Engineer: The target is a DUF551 domain-containing protein from Enterobacterales, and the binder is a nanobody, numbered sequentially along its chain. Here are the two sequences.
Target: MSEWIKCSERMPELKQEVLCVNEWGDYEAALYDVGYIPGPPFFATSAGEFHPTHWMPLPEPPEENQG
Starting binder: EVQLLESGGGLVQAGDSLRLSCAASGRTFSKRDIGWFRQAPGKEREFVAAIRHILGVTYYADSVKGRFTISRDNAKNTVYLQMNSLKPEDTAIYYCAAEDLDIDYDDDYQALFAYWGQGTQVTVSS

Modelled complex:
């Protein structure tokens, strides 16, 4: 069973794809990334920067959908 | 060996909108991060917006946030830059660029992009 990792305890590696959740229960798939402007890494989504409390790794897509 | 072709530039008035297109050739388009850059006369080329292939995450320069929107259509091998509420300071040649698959990080973010289009002129008059 996958476990949630607290952002307060450990952050993802750069460029890691994650599932994350904020304090209101919103779930997002995100990339832990630096932007194109100097600054610390953050959780990037298609809708902008997300501020989760917890995250877990996303699995790689199935091989038949990679391409 | 990605070729990029920008279109959609032109002369508009302040407050107008324009949509730029970046059409790409090559079968690796869907796996590449794409950015828009611009260069005004006498200035250095600057970052405008980017969209990564992973999760479709987007990034914007502070000067364009809320006014510009980058999007991608992998079926058409095309990236768009929707530019709303244009200002005279947005006047520049706009370039699209595709990231090199082999470079993960650089403090000079322009060095991440190996393939560049020829540019399209956007002129915003007051």
């Amino acid at each position: 069973m996958s476990e949630w990792i607290k952002c307060s305890e450990r952050m993802p590696e750069l460029k890691q794809e994650v599932l994350c959740v904020n304090e209101w229960g919103d779930y997002e798939a995100a990339l832990y990334d630096v932007g194109y402007i100097p600054g610390p890494p953050f959780f990037a989504t298609s809708a902008g920067e997300f501020h989760p409390t917890h995250w877990m790794p996303l699995p790689e897509p199935p091989e038949e959908n990679q391409g | 060996e990605v070729q990029l072709l920008e279109s959609g530039g032109g002369l508009v008035q302040a407050g107008d909108s324009l949509r730029l297109s970046c059409a790409a050739s090559g079968r690796t388009f869907s796996k590449r991060d794409i950015g828009w850059f611009r260069q005004a006369p006498g200035k250095e080329r600057e970052f405008v917006a980017a969209i990564r292939h992973i999760l479709g995450v987007t990034y914007y320069a502070d000067s364009v946030k809320g006014r510009f929107t980058i999007s991608r259509d992998n079926a058409k091998n095309t990236v768009y830059l929707q530019m709303n509420s244009l200002k005279p300071e947005d006047t520049a040649i706009y370039y699209c660029a595709a990231e090199d698959l082999d470079i993960d990080y650089d403090d000079d973010y322009q060095a991440l992009f190996a393939y560049w289009g020829q540019g399209t002129q956007v002129t915003v008059s007051s």
How does the starting design sit?

Analyst: Mostly on its CDR2. That loop runs along target strands that include K15, E17, A29 to L31, D33, F42 and A44, and reaches the loop V34 to P38 and the turn at T45 and S46. Binder R52 forms a salt bridge with target D33 and hydrogen-bonds to target Y36, though it also sits near K15, which carries the same charge. Binder Y59 hydrogen-bonds to D33 and lies against G35, Y36, F42 and A44. I54 covers E17, L55 covers A29, A30 and L31, and V57 covers L31, A44 and T45. From CDR3, Y105 meets V34, while Y109 and F113 meet Y36, as do A50 and the framework residue F47. All of this is modelled: the structures and every binding effect we discuss are computed predictions, not laboratory measurements.

Engineer: Design 1 combines S30G in CDR1, Y59S in CDR2, and Y105P and L112F in CDR3. What happens?

Analyst: Computed binding goes down sharply, so the starting design remains the template. The model finds no dependable placement for this variant, so new contacts can't be read. Of the four old residues, Y59 has the most to lose: serine is too small to cover what tyrosine covers. That is an inference, and the four swaps can't be separated.

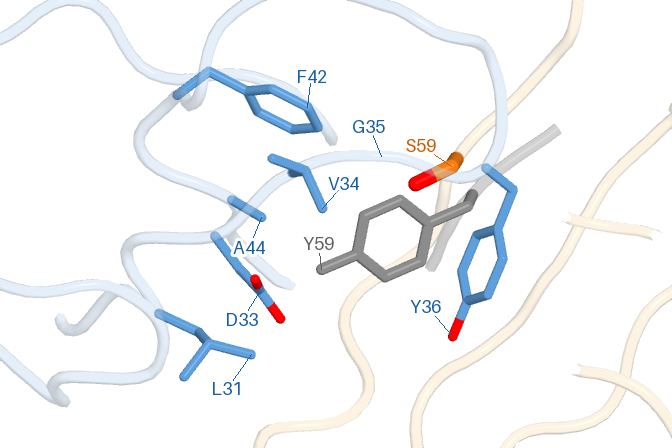
Y59S, with the old side chain in gray, the new one in orange, and target residues L31, D33, V34, G35, Y36, F42 and A44 in blue. The close-ups each come from a single predicted structure, whose polar contacts are dashed; the text goes by what most predictions agree on, which may be fewer bonds.

Engineer: Design 2 is a single swap, Y59F. Does the ring alone do the job?

Analyst: No, the swap is predicted to be harmful, and the template stands. Phenylalanine keeps the aromatic ring but lacks the hydroxyl, so it can't replace the side-chain hydrogen bond to target D33. That loss probably matters, since nothing else changes, although the model again gives no reliable pose to confirm it.

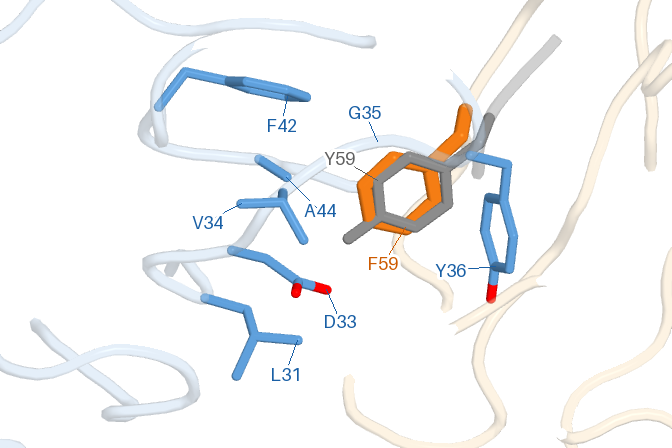
Y59F beside target residues L31, D33, V34, G35, Y36, F42 and A44.

Engineer: Design 3 carries R52F and L55I in CDR2, with L112F and F113Y in CDR3.

Analyst: The predicted effect is strongly negative, and the template is unchanged. R52 is the charged partner of target D33, and phenylalanine has no charge to offer, which may explain part of the drop. L55I and F113Y also alter residues that touch the target, on A29 to L31 and on Y36, so the blame stays shared. No trustworthy pose emerges.

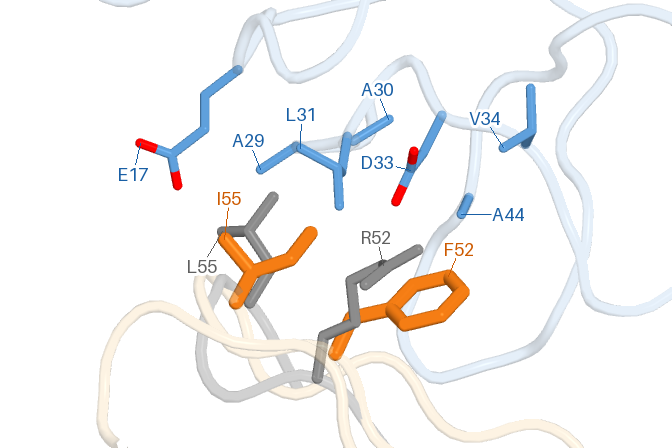
L55I and R52F, with target residues E17, A29, A30, L31, D33, V34 and A44.

Engineer: Design 4 pairs V57I in CDR2 with Y105P in CDR3.

Analyst: Computed binding goes up, and both swaps enter the template. I57 keeps the same neighbors as V57, namely target L31, A44 and T45. P105 gives up V34 and only grazes L14. A slightly larger greasy side chain may fill the space by L31 and A44 better, but the pair is tested together, so neither swap earns the credit alone.

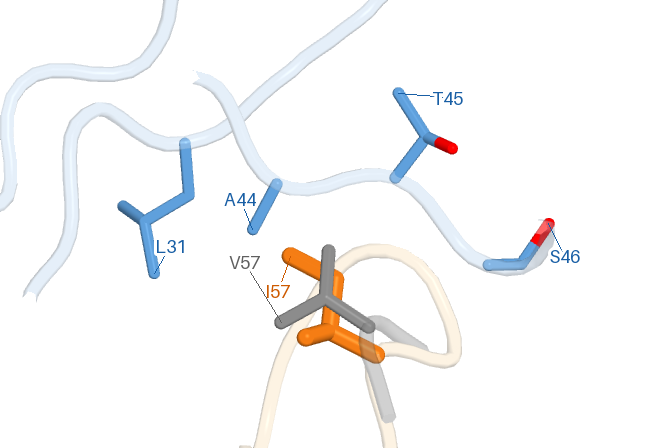
V57I against target residues L31, A44, T45 and S46.

Engineer: Design 5 has Y59I and Y109K.

Analyst: This pair is computed to be very unfavorable, so the template holds. In the template, Y59 bonds to target D33 and lies on G35, Y36 and F42, while Y109 rests on V34. Isoleucine is greasy but can't hydrogen-bond through its side chain, a likely handicap next to D33. The variant has no settled pose, and Y109K may contribute too.

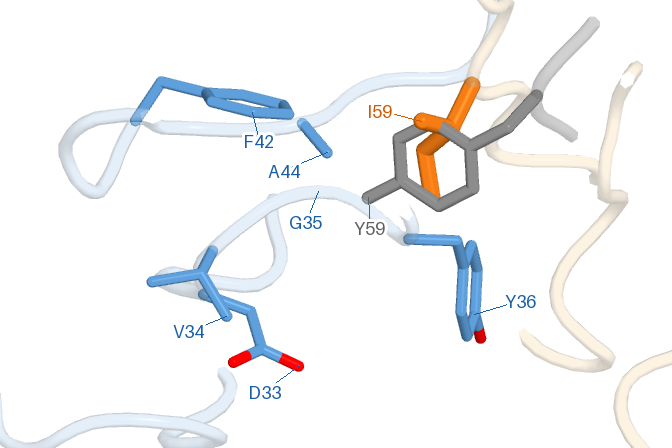
Y59I near target residues D33, V34, G35, Y36, F42 and A44.

Engineer: Design 6 makes four swaps: R52A, G56L and Y59F in CDR2, and F113L in CDR3.

Analyst: It is predicted to be severely harmful, and the template stays put. R52 now does even more than at the start: besides its salt bridge with target D33 and its bond to Y36, its side chain hydrogen-bonds to the backbone of V34 and covers L31. Alanine is too short and too plain to do any of that. Y59F and F113L touch other contact residues, so the cause remains mixed.

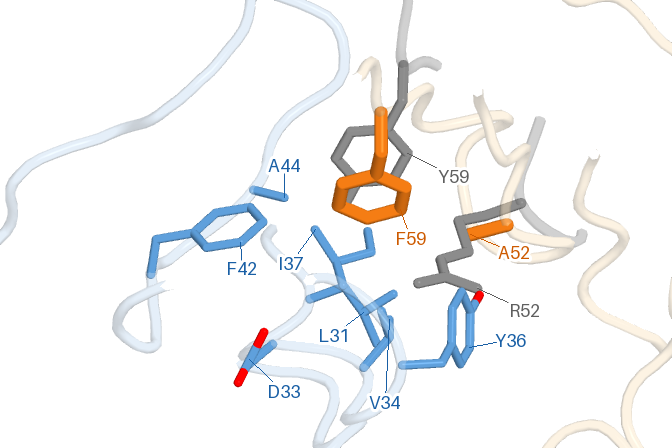
Y59F and R52A, with target residues L31, D33, V34, Y36, I37, F42 and A44.

Engineer: Design 7 is T58P alone, at the end of CDR2.

Analyst: The predicted effect is negative, and the template keeps T58. The contacts don't explain why: T58 has no steady target contact, while P58 gains one with S46. Proline does stiffen a chain, which might disturb the loop here, but that is only a guess.

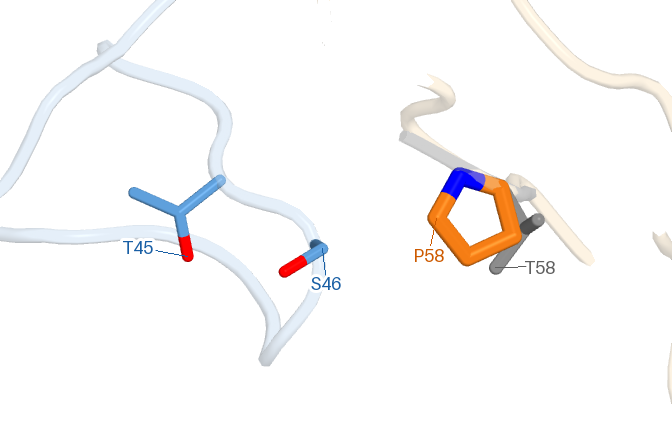
T58P beside target residues T45 and S46.

Engineer: Design 8 brings I57K and Y59T in CDR2, plus E99L and D106S in CDR3.

Analyst: Computed binding falls a long way, and the template is kept. Three of these positions hold contacts: I57 on target L31, A44 and T45, Y59 on D33 and its neighbors, and E99 through a salt bridge with K15 and a hydrogen bond to Y36. Lysine puts a charge where a greasy residue sits, and leucine removes one that pairs with K15. Either could hurt, but with no firm pose they can't be told apart.

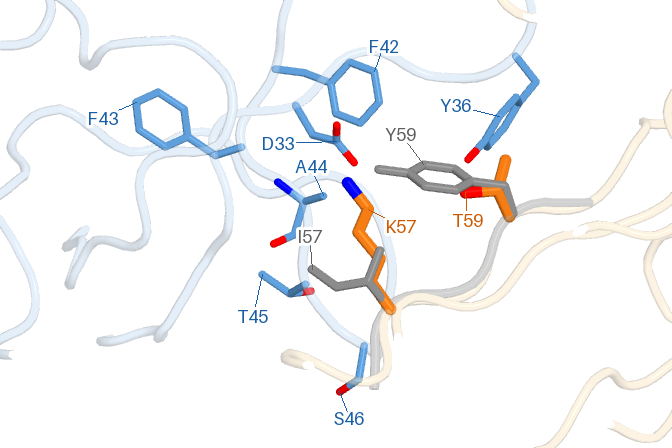
I57K and Y59T, the variant laid onto the earlier design's pose, with target residues D33, Y36, F42, F43, A44, T45 and S46.

Engineer: Design 9 changes four CDR2 residues: R52E, L55E, G56S and Y59F.

Analyst: The result is heavily unfavorable in the computation, and the template survives. R52E sets a negative side chain near target D33, also negative, where a salt bridge used to be. L55E puts another charge against A29 and A30. Both look like poor matches, though Y59F is present as well and the pose is unresolved.

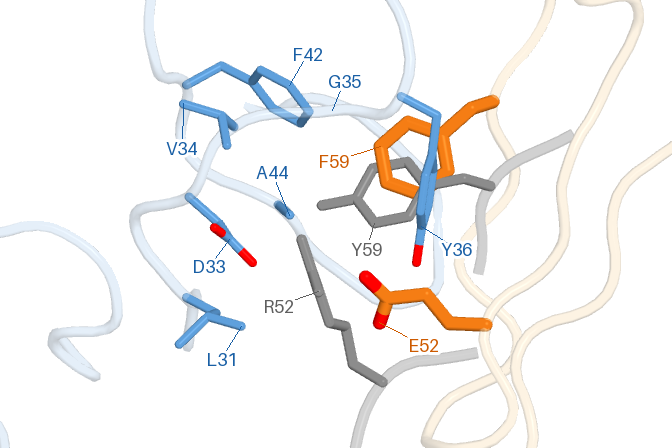
Y59F and R52E, with target residues L31, D33, V34, G35, Y36, F42 and A44.

Engineer: Design 10 is one swap, I54T in CDR2.

Analyst: It is predicted to be helpful, and T54 joins the template. I54 lies against target E17 and L31. T54 keeps both contacts and adds a hydrogen bond to E17. A polar group facing a charged residue is a reasonable explanation, and here a single swap carries the whole effect.

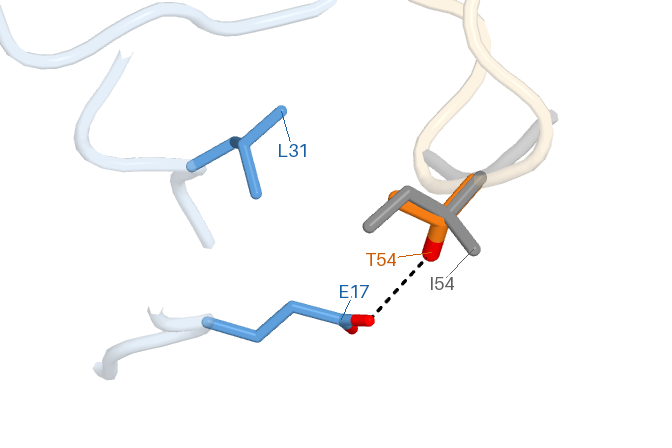
I54T with target residues E17 and L31.

Engineer: Design 11 has R52L, G56L and I57V in CDR2, with Y109S in CDR3.

Analyst: Computed binding goes down, and the template remains as it was. L52 merely brushes target L31 and Y36, and the salt bridge with D33 is gone. V57 loses L31, S109 has no steady contact, and the whole pose shifts. T54 loses its bond to E17, and binder D33 in CDR1 loses its salt bridge with target K15. New contacts, including F47 on I37, don't make up for this. An uncharged residue at 52 probably contributes, but the bundle hides how much.

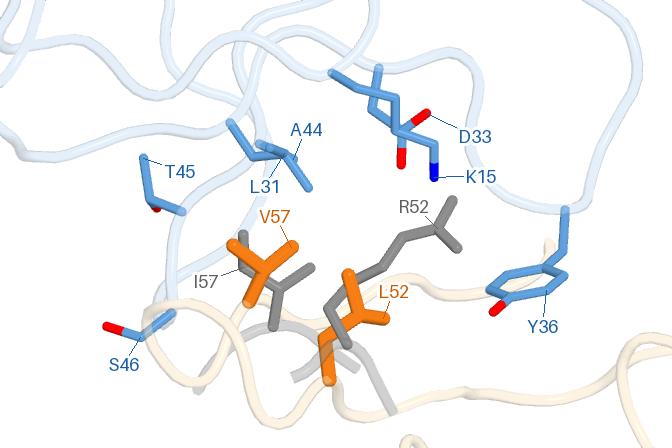
R52L and I57V, with target residues K15, L31, D33, Y36, A44, T45 and S46.

Engineer: Design 12 combines I34M in CDR1, T54Q and T58P in CDR2, and P105Y in CDR3. T58P is back.

Analyst: This time the predicted effect is positive, and all four swaps go into the template. Q54 keeps the hydrogen bond to target E17 and the contact with L31, and its side chain also bonds to the backbone of K15. P58 touches S46 and Y105 covers K15, while M34 has no steady contact. E99 loses its salt bridge with K15. Glutamine's longer polar side chain may help, but the gain belongs to the group, and T58P alone was unfavorable in an earlier template.

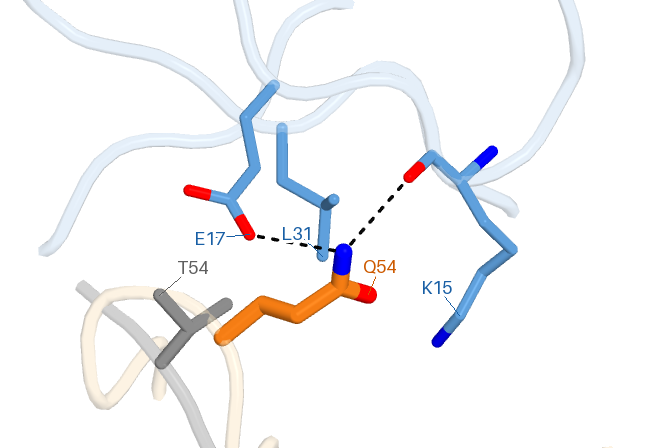
T54Q near target residues K15, E17 and L31.

Engineer: Design 13 uses R52E, Y59L, Y105E and D107W.

Analyst: It is computed to be deeply unfavorable, so the template doesn't move. Two CDR2 residues that engage target D33 change at once: glutamate repeats its negative charge, and leucine can't hydrogen-bond to it through its side chain. That fits the drop, but Y105E and D107W are in the mix and no clear pose results.

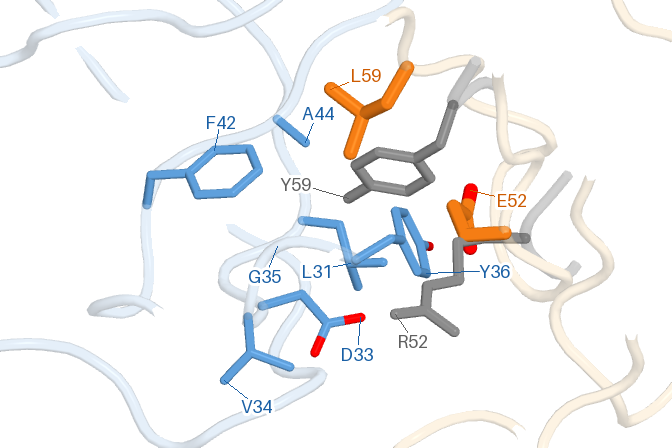
Y59L and R52E, with target residues L31, D33, V34, G35, Y36, F42 and A44.

Engineer: Design 14 has Y59V and Y105I.

Analyst: Binding is predicted to drop greatly, and the template is retained. This pose can be read. V59 holds on to target Y36 but loses D33, G35 and F42, and I105 only skims K15. R52 also loses its contact with L31 and its bond to Y36. Valine is small and nonpolar, a likely reason it can't stand in for tyrosine.

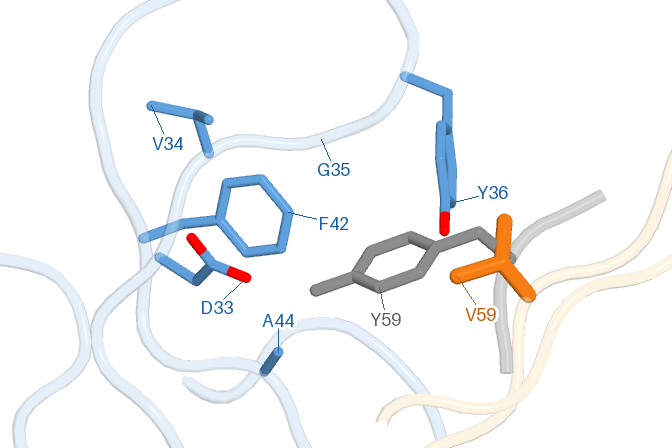
Y59V with target residues D33, V34, G35, Y36, F42 and A44.

Engineer: Design 15 tries Y59M with F113I.

Analyst: Again the predicted effect is strongly negative, with no change to the template. M59 still covers target G35 and Y36, but the bond to D33 and the contact with F42 vanish. I113 loses Y36, and R52 loses its contacts there too. Bulk without a hydroxyl seems insufficient at 59, though F113I may share the damage.

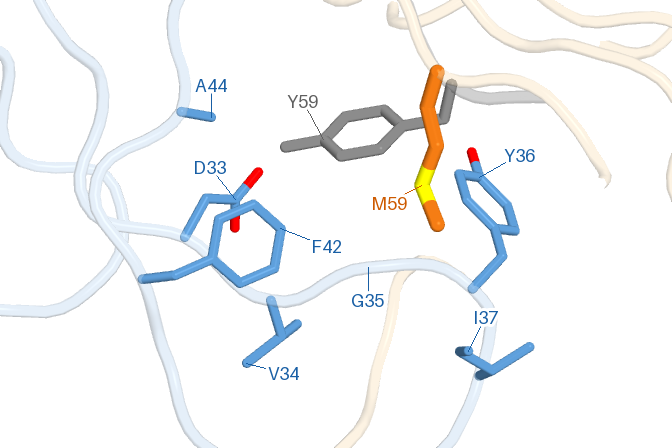
Y59M beside target residues D33, V34, G35, Y36, I37, F42 and A44.

Engineer: Design 16 has Q54N in CDR2, with Y105N, D108W and Q110M in CDR3.

Analyst: It is predicted to be very harmful, and Q54 stays in the template. N54 keeps its bond to target E17 but drops the one to the K15 backbone, plausibly because asparagine is shorter. N105 loses K15, and W108 makes only glancing contacts. E99 also loses its bond to Y36. No single swap can be held responsible.

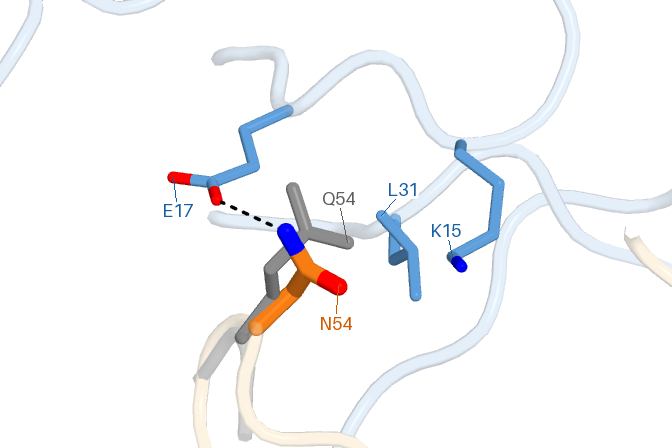
Q54N with target residues K15, E17 and L31.

Engineer: Design 17 is Y109P alone.

Analyst: The swap is predicted to be harmless, with computed binding about level, so the template keeps Y109. That tyrosine only skims target V34, whereas P109 rests on Y36. Y105 loses K15, while L55 gains E17 and L112 gains Y36. Gains and losses may simply offset each other.

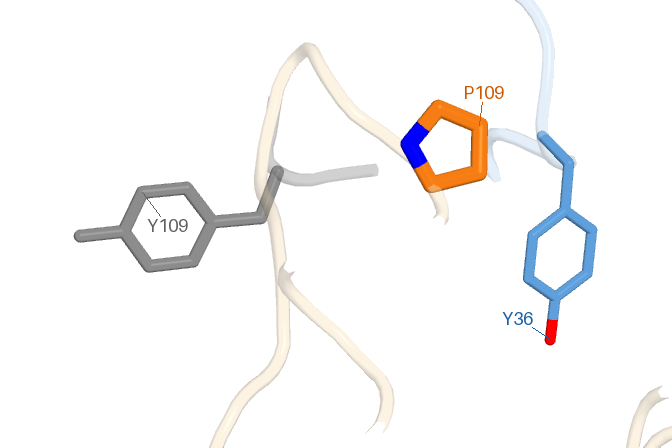
Y109P at target residue Y36, with the old binder laid onto the new pose.

Engineer: Design 18 puts R52F together with Q110Y.

Analyst: Computed binding drops steeply, and the template stands. F52 still covers target L31, D33 and Y36, but its salt bridge and hydrogen bonds are gone. Y110 gains I37, P38 and a side-chain bond to the G39 backbone, yet the total is worse. Losing the positive charge beside D33 is the likelier problem, though the two swaps aren't separated.

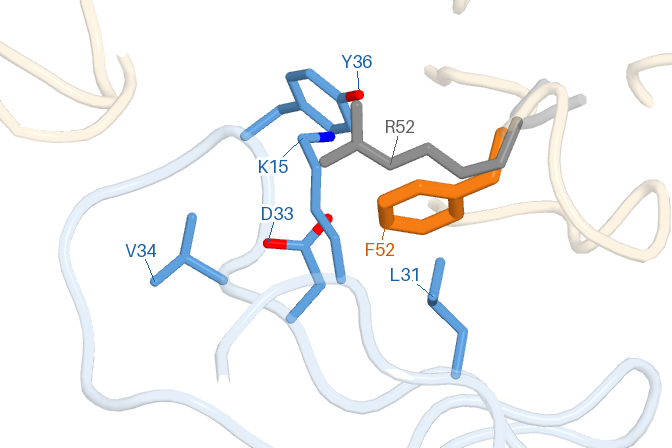
R52F with target residues K15, L31, D33, V34 and Y36.

Engineer: Design 19 is L55Y on its own.

Analyst: It is computed to be extremely unfavorable, and the template keeps L55. Y55 still touches target A29 and A30 and even gains a hydrogen bond to E17, but it loses L31, and Q54 loses its bonds to E17 and the K15 backbone. The larger tyrosine probably crowds out Q54.

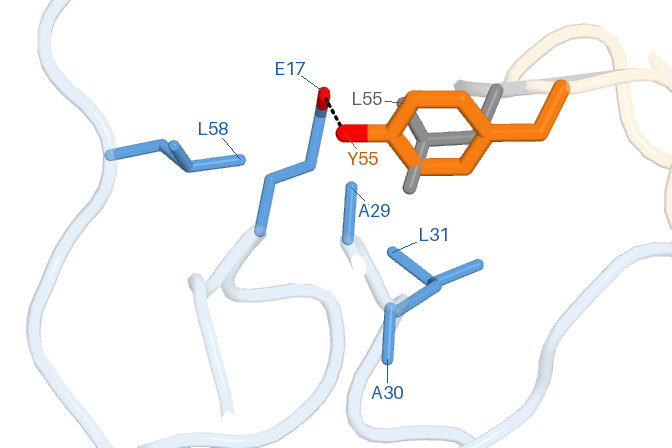
L55Y with target residues E17, A29, A30, L31 and L58.

Engineer: So which design comes out best?

Analyst: The template from design 12. It differs from the start by I34M, I54Q, V57I and T58P, since position 105 is tyrosine again. Its computed binding is far better than the start's, and its modelled interface is moderately confident.
Best design: EVQLLESGGGLVQAGDSLRLSCAASGRTFSKRDMGWFRQAPGKEREFVAAIRHQLGIPYYADSVKGRFTISRDNAKNTVYLQMNSLKPEDTAIYYCAAEDLDIDYDDDYQALFAYWGQGTQVTVSS

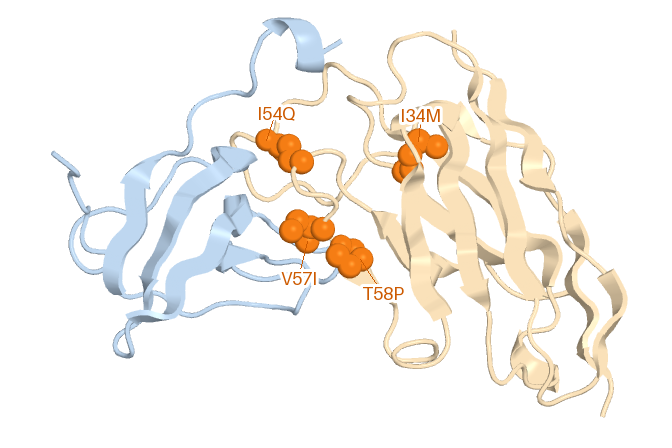
The whole final complex, target in pale blue and binder in pale orange, with the side chains that differ from the start as orange spheres.

Engineer: What does this target want from a binder?

Analyst: The predictions favor a CDR2 matched to the target residue by residue. At 59 they favor tyrosine, which pairs a ring with a hydrogen bond to target D33. Every replacement tried does worse, including phenylalanine alone. At 52 they favor arginine, for D33, Y36 and the V34 backbone. Neutral and negative substitutes all fall in mixed designs, so that lesson is strong but not isolated.

At 55, leucine suits the greasy patch of A29, A30 and L31, and tyrosine alone is costly. At 54, a polar side chain that reaches E17 is favored: threonine helps by itself, and glutamine arrives in a winning group. At 57, a greasy residue such as isoleucine looks suitable, while lysine appears only in a failing mixture.

CDR3 is less settled. F113 on Y36 seems worth keeping, since each design that changes it falls, always alongside other swaps. Position 109 tolerates proline, and 105 accepts proline or tyrosine in improved designs. Proline at 58 depends on its surroundings or its partners. Above all, the predictions advise against removing the positive charge or the tyrosine hydroxyl near D33, and against crowding the small residues A29 and A30.